Scientist: This site on an HP0495 family protein from Desulfogranum mixes exposed aspartates with greasy side chains, across a helix, a loop and a strand. How does a nanobody satisfy both kinds of chemistry at once?

The target is: MKKKTLNIPVEGCKPEISYPCLWQYKIIGTDRDSIIDAVMDLLPTTDHLLANSHTSSGGRYVSMNLELVVQSEEQRLSLYDQLVKNPVIKIVL

The starting nanobody, numbered sequentially along its chain, is: QVQLQESGGGLVQAGGSLRLSCAASGSDISRYAMTWYRQAPGKQREWVATMLVRGITYYASSVEGRFTLSRDNAKNTVYLQMNSLKPEDTAVYYCNLRTPDGKYWGQGTQVTVSS

Backbone model:
């Protein structure tokens, strides 16, 4: 029976990511110490590295890199969403 | 029930040192992030330092290079070594345990740095 035989990729437009994998977010806000405190709230049991990367001209913005091993796409996307929603964080890349 | 008790505060001259302790019961502190905050009269509570589960530490810019976190798992206690103290370090210092179920606070210990 030649019915539907193809495995049509639901996501077909992007590469697969193998988990667990090392992931990095760039986090931009106005206060380094507030960003660090907020990240600690989100990751109370998870090892991570959080380091300064750049400060804008005049010191209005700071950029920090958050690096951790993510266990699944669900975790990766959930963490992104939580970071974006946090009021001390202006931009997440 | 998780309980945290700070100790080691006191009066010290500028340039001096103190070591604060945060002893915990009801939870194993090695499993969670431990954080110090401080609050001076009339000011908002300020983040000071955090130790992550595996011992990575972060410090507020105002204390970096002067304060050091350490942990003794056998005593279920975190320490804040405060060196080169300044009058602006005068505050009540609180420890805080962050868990998935909630945040737990101690009662605080007073640090007063005279000029």
């Amino acid at each position: 029976m030649k019915k539907k035989t193809l495995n049509i990729p639901v996501e077909g437009c992007k590469p697969e990511i193998s988990y667990p994998c090392l992931w990095q977010y760039k986090i931009i806000g106005t206060d380094r110490d507030s960003i660090i405190d907020a990240v600690m709230d989100l990751l109370p049991t998870t090892d991570h590295l959080l380091a300064n990367s750049h400060t804008s001209s005049g010191g209005r913005y700071v950029s920090m890199n958050l690096e951790l091993v993510v266990q699944s796409e669900e975790q990766r996307l959930s963490l992104y969403d939580q970071l974006v929603k946090n009021p001390v964080i202006k931009i997440v890349l | 029930q998780v309980q945290l008790q700070e100790s080691g505060g006191g009066l010290v001259q500028a340039g001096g040192s103190l070591r604060l302790s945060c002893a915990a019961s009801g939870s194993d502190i090695s499993r969670y992030a431990m954080t110090w905050y401080r609050q001076a009269p009339g000011k908002q509570r300020e983040w000071v330092a955090t130790m992550l589960v595996r011992g990575i530490t972060y410090y507020a810019s105002s204390v970096e290079g002067r304060f050091t976190l350490s942990r003794d798992n056998a005593k279920n206690t975190v320490y804040l070594q405060m060196n080169s103290l300044k009058p602006e370090d005068t505050a009540v210092y609180y420890c805080n345990l962050r868990t998935p179920d909630g945040k737990y606070w101690g009662q605080g210990t007073q640090v007063t740095v005279s000029s």

Colleague: Its framework and CDR3 meet the helix carrying target Asp37, Met40 and Asp41. CDR1 lies against target Pro44 and Thr45, while CDR2 reaches from Met40 to Asp47, His48 and Leu50. All structures and binding effects here come from computation, with nothing measured. Each step edits the nanobody and is compared with the parent sequence, the best design so far.

Scientist: The first step combines Thr50 to Arg, Arg54 to Lys and Pro100 to Leu. Does that enhance affinity, reduce it or leave it alone?

Colleague: It is predicted to reduce it, so the parent stays. In the parent, Thr50 rests on target Met40, Arg54 pairs with target Asp47, and Pro100 lies against target Thr45. The variant has no reliable bound structure. A long, charged arginine may suit methionine poorly, but the three edits cannot be separated.

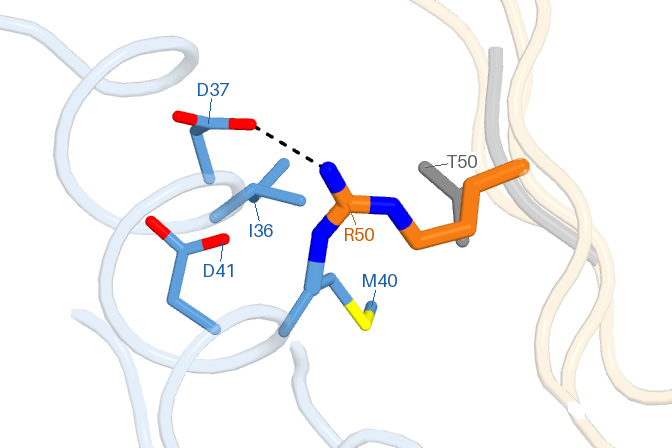
Thr50 to Arg near target Ile36, Asp37, Met40 and Asp41, with the old side chain gray, the new one orange and target residues blue. Each close-up shows one of several predicted models, with close polar atoms joined by dashes; a bond that most other predictions lack is treated as absent in the text.

Scientist: Is Arg98 to Lys, in CDR3, a tighter or looser binder?

Colleague: Tighter, by prediction, and it becomes the parent sequence. Arginine forms salt bridges with target Asp37 and Asp41. Lysine keeps the one to Asp41 and still lies against target Met40 and Asp41. Its slimmer tip may fit more easily, although the contacts alone don't explain the gain.

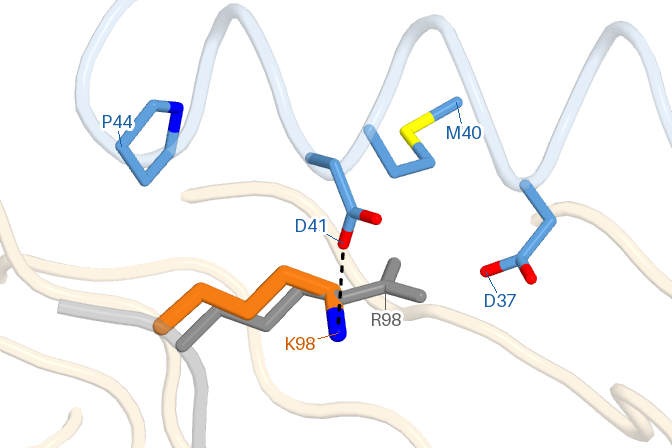
Arg98 to Lys beside target Asp37, Met40, Asp41 and Pro44.

Scientist: What should we expect from Arg31 to Lys, in CDR1?

Colleague: Probably unchanged binding, and the edit is not kept. Either side chain only grazes target Thr45, so exchanging one positive residue for another at this edge has little to disturb.

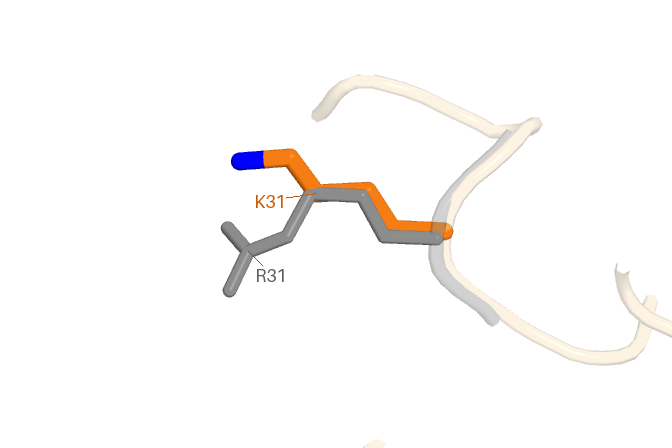
Arg31 to Lys, with no target residue close enough to be drawn.

Scientist: Would Arg31 to Lys, Tyr32 to His and Arg54 to Glu together impair recognition?

Colleague: Yes, the prediction is poorer recognition, and the parent stays. Tyr32 sits against target Thr45, whereas the smaller histidine only brushes it and Pro44. Glu54 gains a hydrogen bond to the backbone of target His48, but replaces the salt bridge to target Asp47 with like charges close together. Either change could be costly. The edit at 31 is neutral alone, so it is the least likely cause.

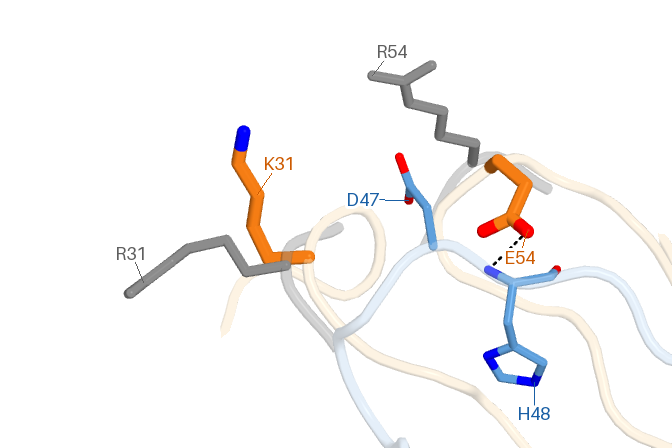
Arg54 to Glu and Arg31 to Lys, with target Asp47 and His48.

Scientist: How would you classify Thr50 to Trp, in CDR2?

Colleague: As affinity-reducing in the model, so it is dropped. Tryptophan touches target Met40 as threonine does, and nanobody Trp47 gains a hydrogen bond to the backbone of target Asp33. However, nanobody Tyr37 loses its packing and hydrogen bond with target Asp37, and Ser61 loses its bond to target Arg32. The large ring seems to displace its neighbors from the helix.

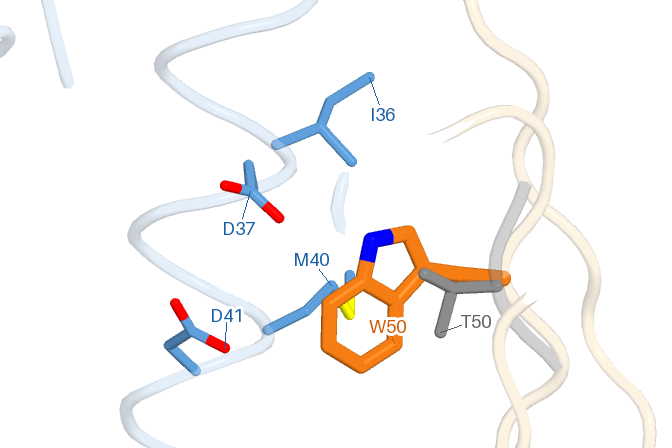
Thr50 to Trp near target Ile36, Asp37, Met40 and Asp41.

Scientist: Does Thr99 to His, in CDR3, tighten or loosen binding?

Colleague: It is predicted to tighten it, and His99 joins Lys98 in the parent sequence. Both threonine and histidine make only glancing contact with target Pro44, so the contacts offer no explanation. An effect on the shape of CDR3 is possible.

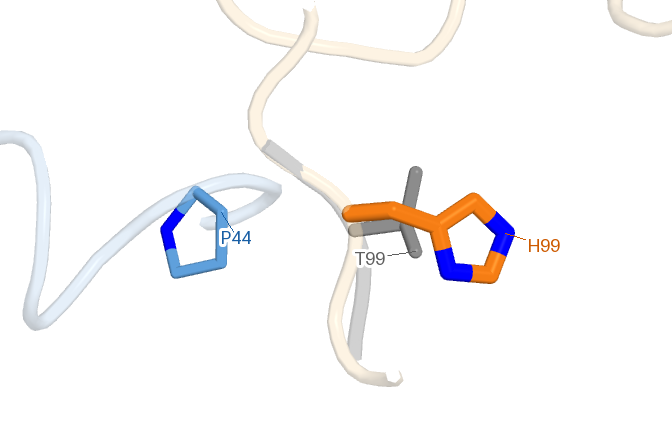
Thr99 to His beside target Pro44.

Scientist: What is the likely outcome of Tyr58 to Phe, in CDR2?

Colleague: Greatly diminished binding is expected, and tyrosine stays. Its ring nestles against target Ile36, Met40 and Leu50, and it hydrogen-bonds to the backbone of Leu50. With phenylalanine, the model cannot place the nanobody with confidence. Only the hydroxyl is missing, which suggests that this polar anchor matters greatly.

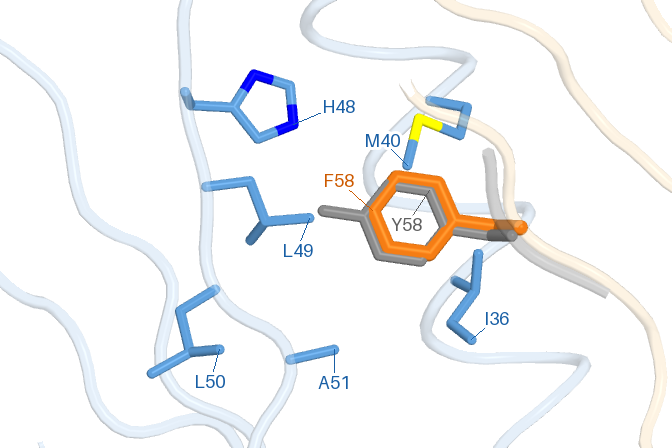
Tyr58 to Phe among target Ile36, Met40, His48, Leu49, Leu50 and Ala51.

Scientist: Suppose I say that Tyr58 to Arg impairs recognition. True?

Colleague: True, and severely so in the prediction, leaving the parent unchanged. No dependable binding arrangement emerges. Arginine can donate hydrogen bonds, but it would bring a flexible, charged side chain to the greasy patch of target Ile36, Met40 and Leu50, which probably prefers a rigid, neutral ring.

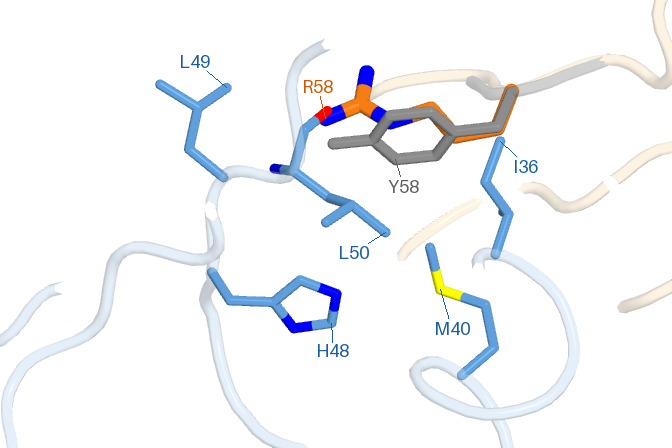
Tyr58 to Arg, overlaid on the parent's pose, near target Ile36, Met40, His48, Leu49 and Leu50.

Scientist: Where does Tyr58 to Arg fall when combined with His99 to Asp and Pro100 to Ala?

Colleague: It is strongly affinity-reducing in the calculation, and none of these edits is kept. In the parent, His99 skims target Pro44 and Pro100 rests on target Thr45, but the variant's placement is uncertain. Arg58 alone causes a large predicted loss, so this says little about the two CDR3 edits.

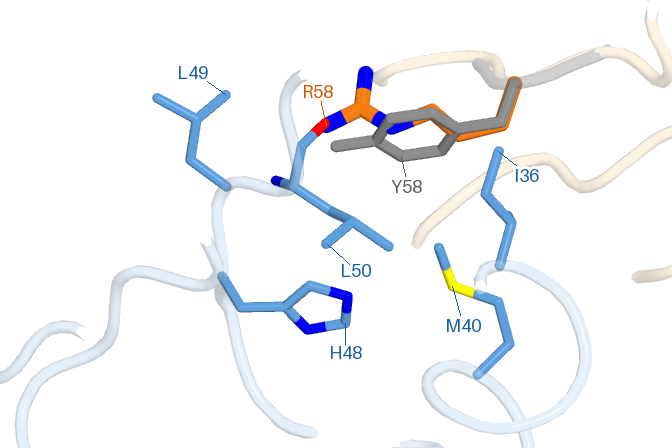
Tyr58 to Arg from the triple variant, overlaid on the parent's pose, near target Ile36, Met40, His48, Leu49 and Leu50.

Scientist: Is Thr50 to Tyr tighter or looser than the parent?

Colleague: Looser, as modelled, so threonine stays. Tyrosine still meets target Met40, nanobody Ile56 gains contact with target Leu49, and Trp47 bonds to the backbone of target Asp33. Yet nanobody Tyr37 again lets go of target Asp37, and Lys98 comes off Met40. Two aromatic replacements now disturb the same neighbor, suggesting there is little spare room at 50.

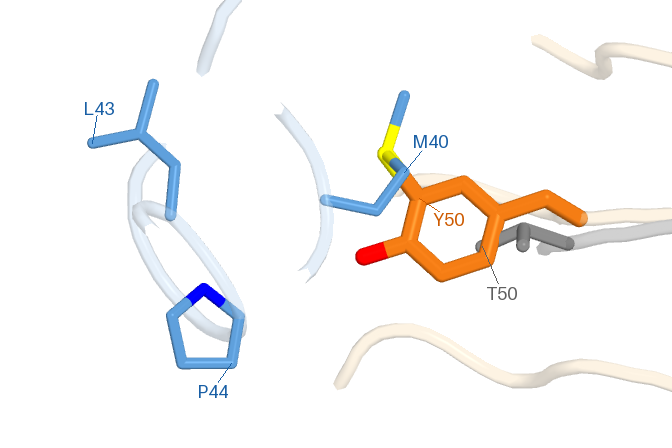
Thr50 to Tyr near target Met40, Leu43 and Pro44.

Scientist: What do you expect of Arg54 to Gly, in CDR2?

Colleague: Probably improved binding, and Gly54 enters the parent sequence. The packing and salt bridge with target Asp47 disappear, leaving a hydrogen bond from the glycine backbone to that residue. Nanobody Tyr58 also picks up a bond to the backbone of target His48. Glycine's flexibility may let CDR2 settle better, and an exposed salt bridge is often worth little because water competes for both charges.

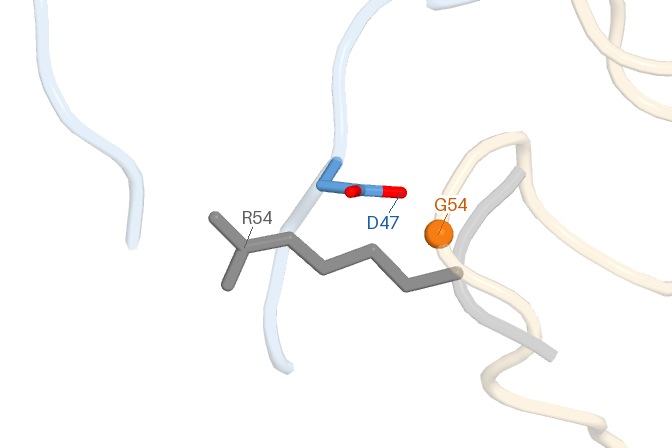
Arg54 to Gly beside target Asp47.

Scientist: Would Ala33 to Leu, Gly54 to Pro and Tyr59 to Asn together harm recognition?

Colleague: Yes, the predicted harm is large, and the parent stands. Leu33 keeps the backbone bond to target Pro44 and adds contact with target Met40, while Asn59 keeps the backbone bond to target Arg32. Proline has no backbone NH to donate, and Pro54 loses the bond to target Asp47. Nanobody Val53 also leaves target Thr45, Tyr58 loses its bond to target His48, and Glu64 loses its salt bridge to Arg32. A distorted CDR2 is plausible, but no single edit can be blamed.

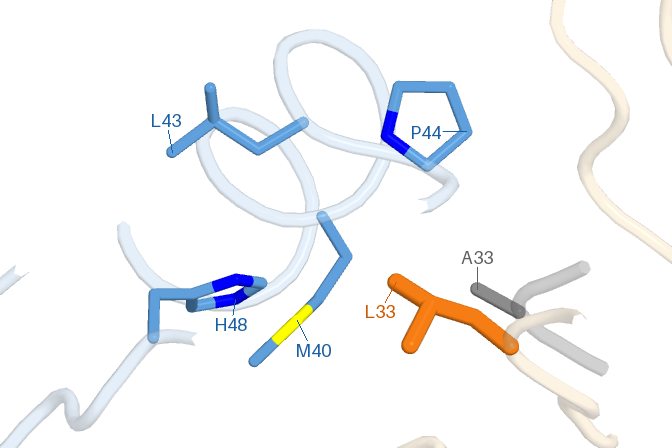
Ala33 to Leu near target Met40, Leu43, Pro44 and His48.

Scientist: Is Tyr58 to Leu enhancing, reducing or neutral?

Colleague: It is predicted to reduce affinity sharply and is discarded. In this parent, tyrosine covers target Met40 and Leu50 and bonds to the backbone at His48 and Leu50. Leucine yields no trustworthy complex. Taken with phenylalanine and arginine, this suggests the site needs a greasy ring and a polar tip together.

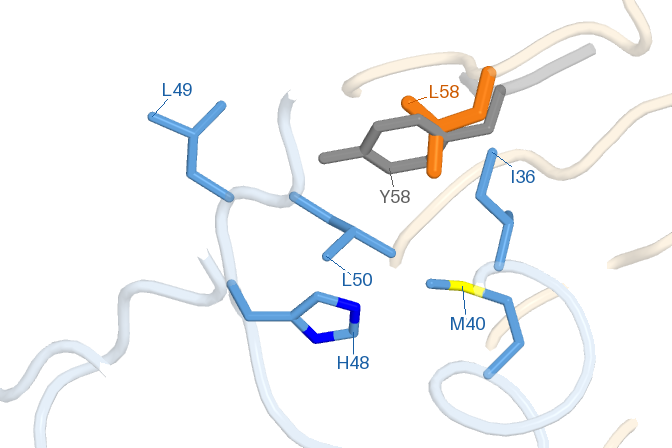
Tyr58 to Leu among target Ile36, Met40, His48, Leu49 and Leu50.

Scientist: Does Lys103 to Glu, in CDR3, bind more tightly or more loosely?

Colleague: Far more loosely, according to the prediction, so lysine stays. It forms a salt bridge with target Asp41, and with glutamate the model finds no convincing way to bind. The likely reason is that attraction turns to repulsion beside an acidic helix.

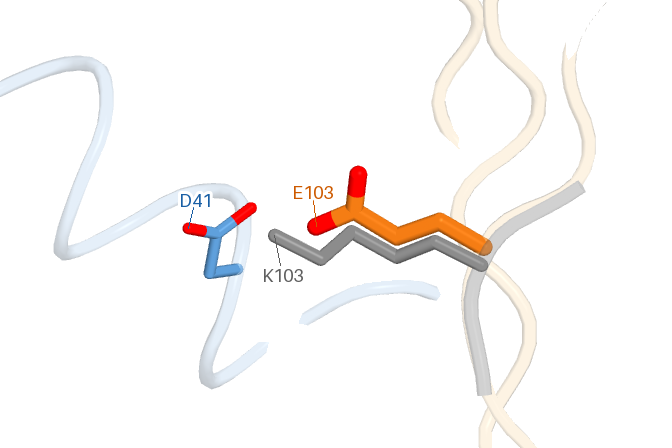
Lys103 to Glu beside target Asp41.

Scientist: What is the expected result of Gly54 to Asn?

Colleague: Probably diminished binding, so glycine remains. Asparagine lies against target Asp47, but the backbone hydrogen bond to it goes, as does the bond from nanobody Tyr58 to target His48. Since glycine also does better than arginine, this turn may benefit more from backbone freedom than from side-chain contact.

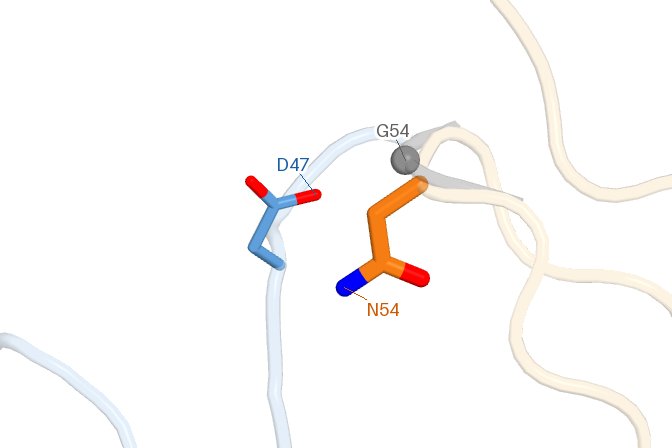
Gly54 to Asn beside target Asp47.

Scientist: Is it true that Arg31 to Lys, Leu52 to Ile and Ile56 to Leu together impair recognition?

Colleague: No, recognition is predicted to improve, and all three enter the parent sequence. Ile52 sits against target Met40 and His48 just as leucine does. Position 31 remains at the fringe of target Pro44 and Thr45, and 56 at the fringe of target His48 and Leu49. The bonds from nanobody Gly54 to target Asp47 and from Tyr58 to His48 are actually lost, so neither seems essential. Subtle changes in shape may help, but the contacts don't account for the gain, and no one edit can take the credit.

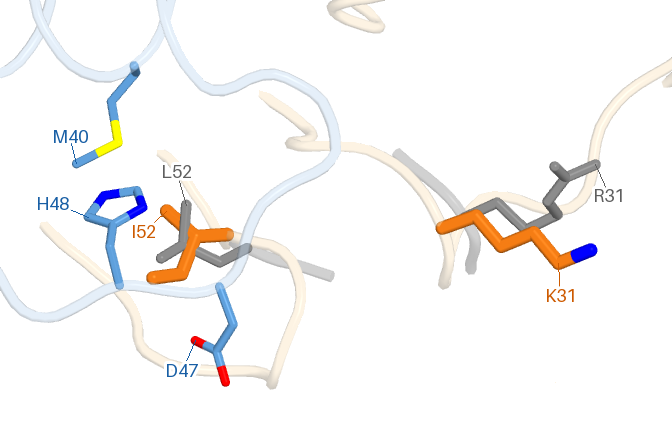
Leu52 to Ile and Arg31 to Lys, with target Met40, Asp47 and His48.

Scientist: How do you classify Ala33 to Ser, Val53 to Pro and Gly54 to Ala together?

Colleague: As affinity-reducing by prediction, so the parent stays. Ser33 keeps the backbone bond to target Pro44 but loses alanine's packing there. Pro53 touches target Thr45 as valine does. Ala54 lies against target Asp47 and restores the backbone bond to it, and nanobody Tyr58 regains its bond to target His48. Lost packing or a stiffer CDR2 may outweigh those bonds, though the edits are not tested separately.

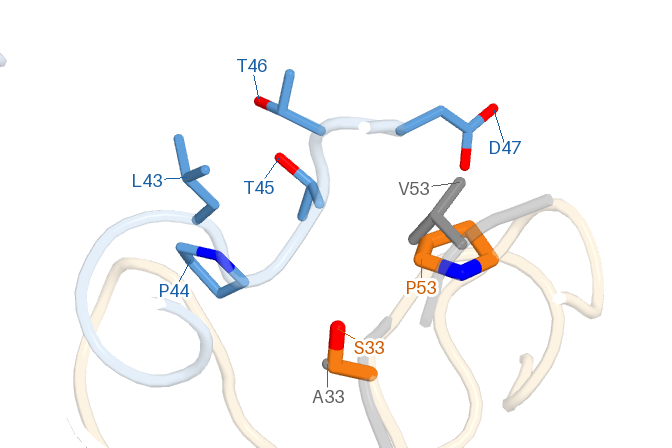
Val53 to Pro and Ala33 to Ser, with target Leu43, Pro44, Thr45, Thr46 and Asp47.

Scientist: Which design comes out best overall?

Colleague: The one carrying Lys31, Ile52, Gly54, Leu56, Lys98 and His99. It is predicted to bind far better than the start, with a confidently modelled interface.

Its sequence is: QVQLQESGGGLVQAGGSLRLSCAASGSDISKYAMTWYRQAPGKQREWVATMIVGGLTYYASSVEGRFTLSRDNAKNTVYLQMNSLKPEDTAVYYCNLKHPDGKYWGQGTQVTVSS

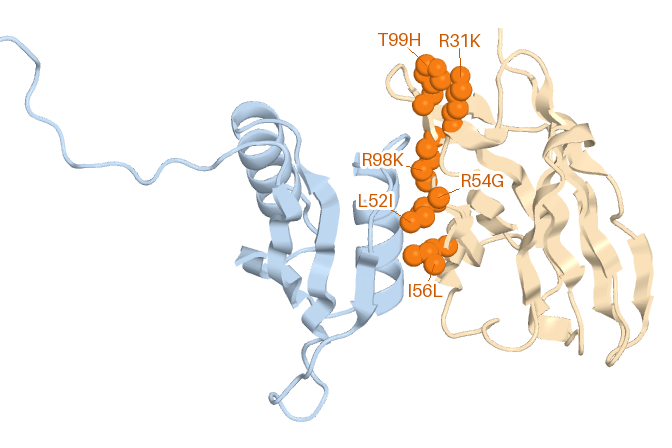
The whole final complex, with the target pale blue, the nanobody pale orange and side chains that differ from the start as orange spheres.

Scientist: So what does this target want from a binder?

Colleague: The predictions favor tyrosine at nanobody position 58, with its ring on target Ile36, Met40 and Leu50 and a hydrogen bond to the Leu50 backbone. They favor positive charge facing the acidic helix: in the best design, Lys98 pairs with target Asp37 and Asp41, and Lys103 with Asp41. Around target Met40, they favor compact Thr50 and aliphatic Ile52, with glycine at 54 and histidine at 99.

The nanobody's Tyr37, Trp47, Tyr59, Ser61 and Glu64 hold the helix from target Arg32 to Asp37, while its Tyr32, Ala33, Val53 and Pro100 cover target Pro44 and Thr45. None of these is edited alone, so their individual worth is less certain. The predictions argue against replacing Tyr58, putting a bulky ring at 50 or a negative charge at 103, and assuming that an extra salt bridge or hydrogen bond makes a better design.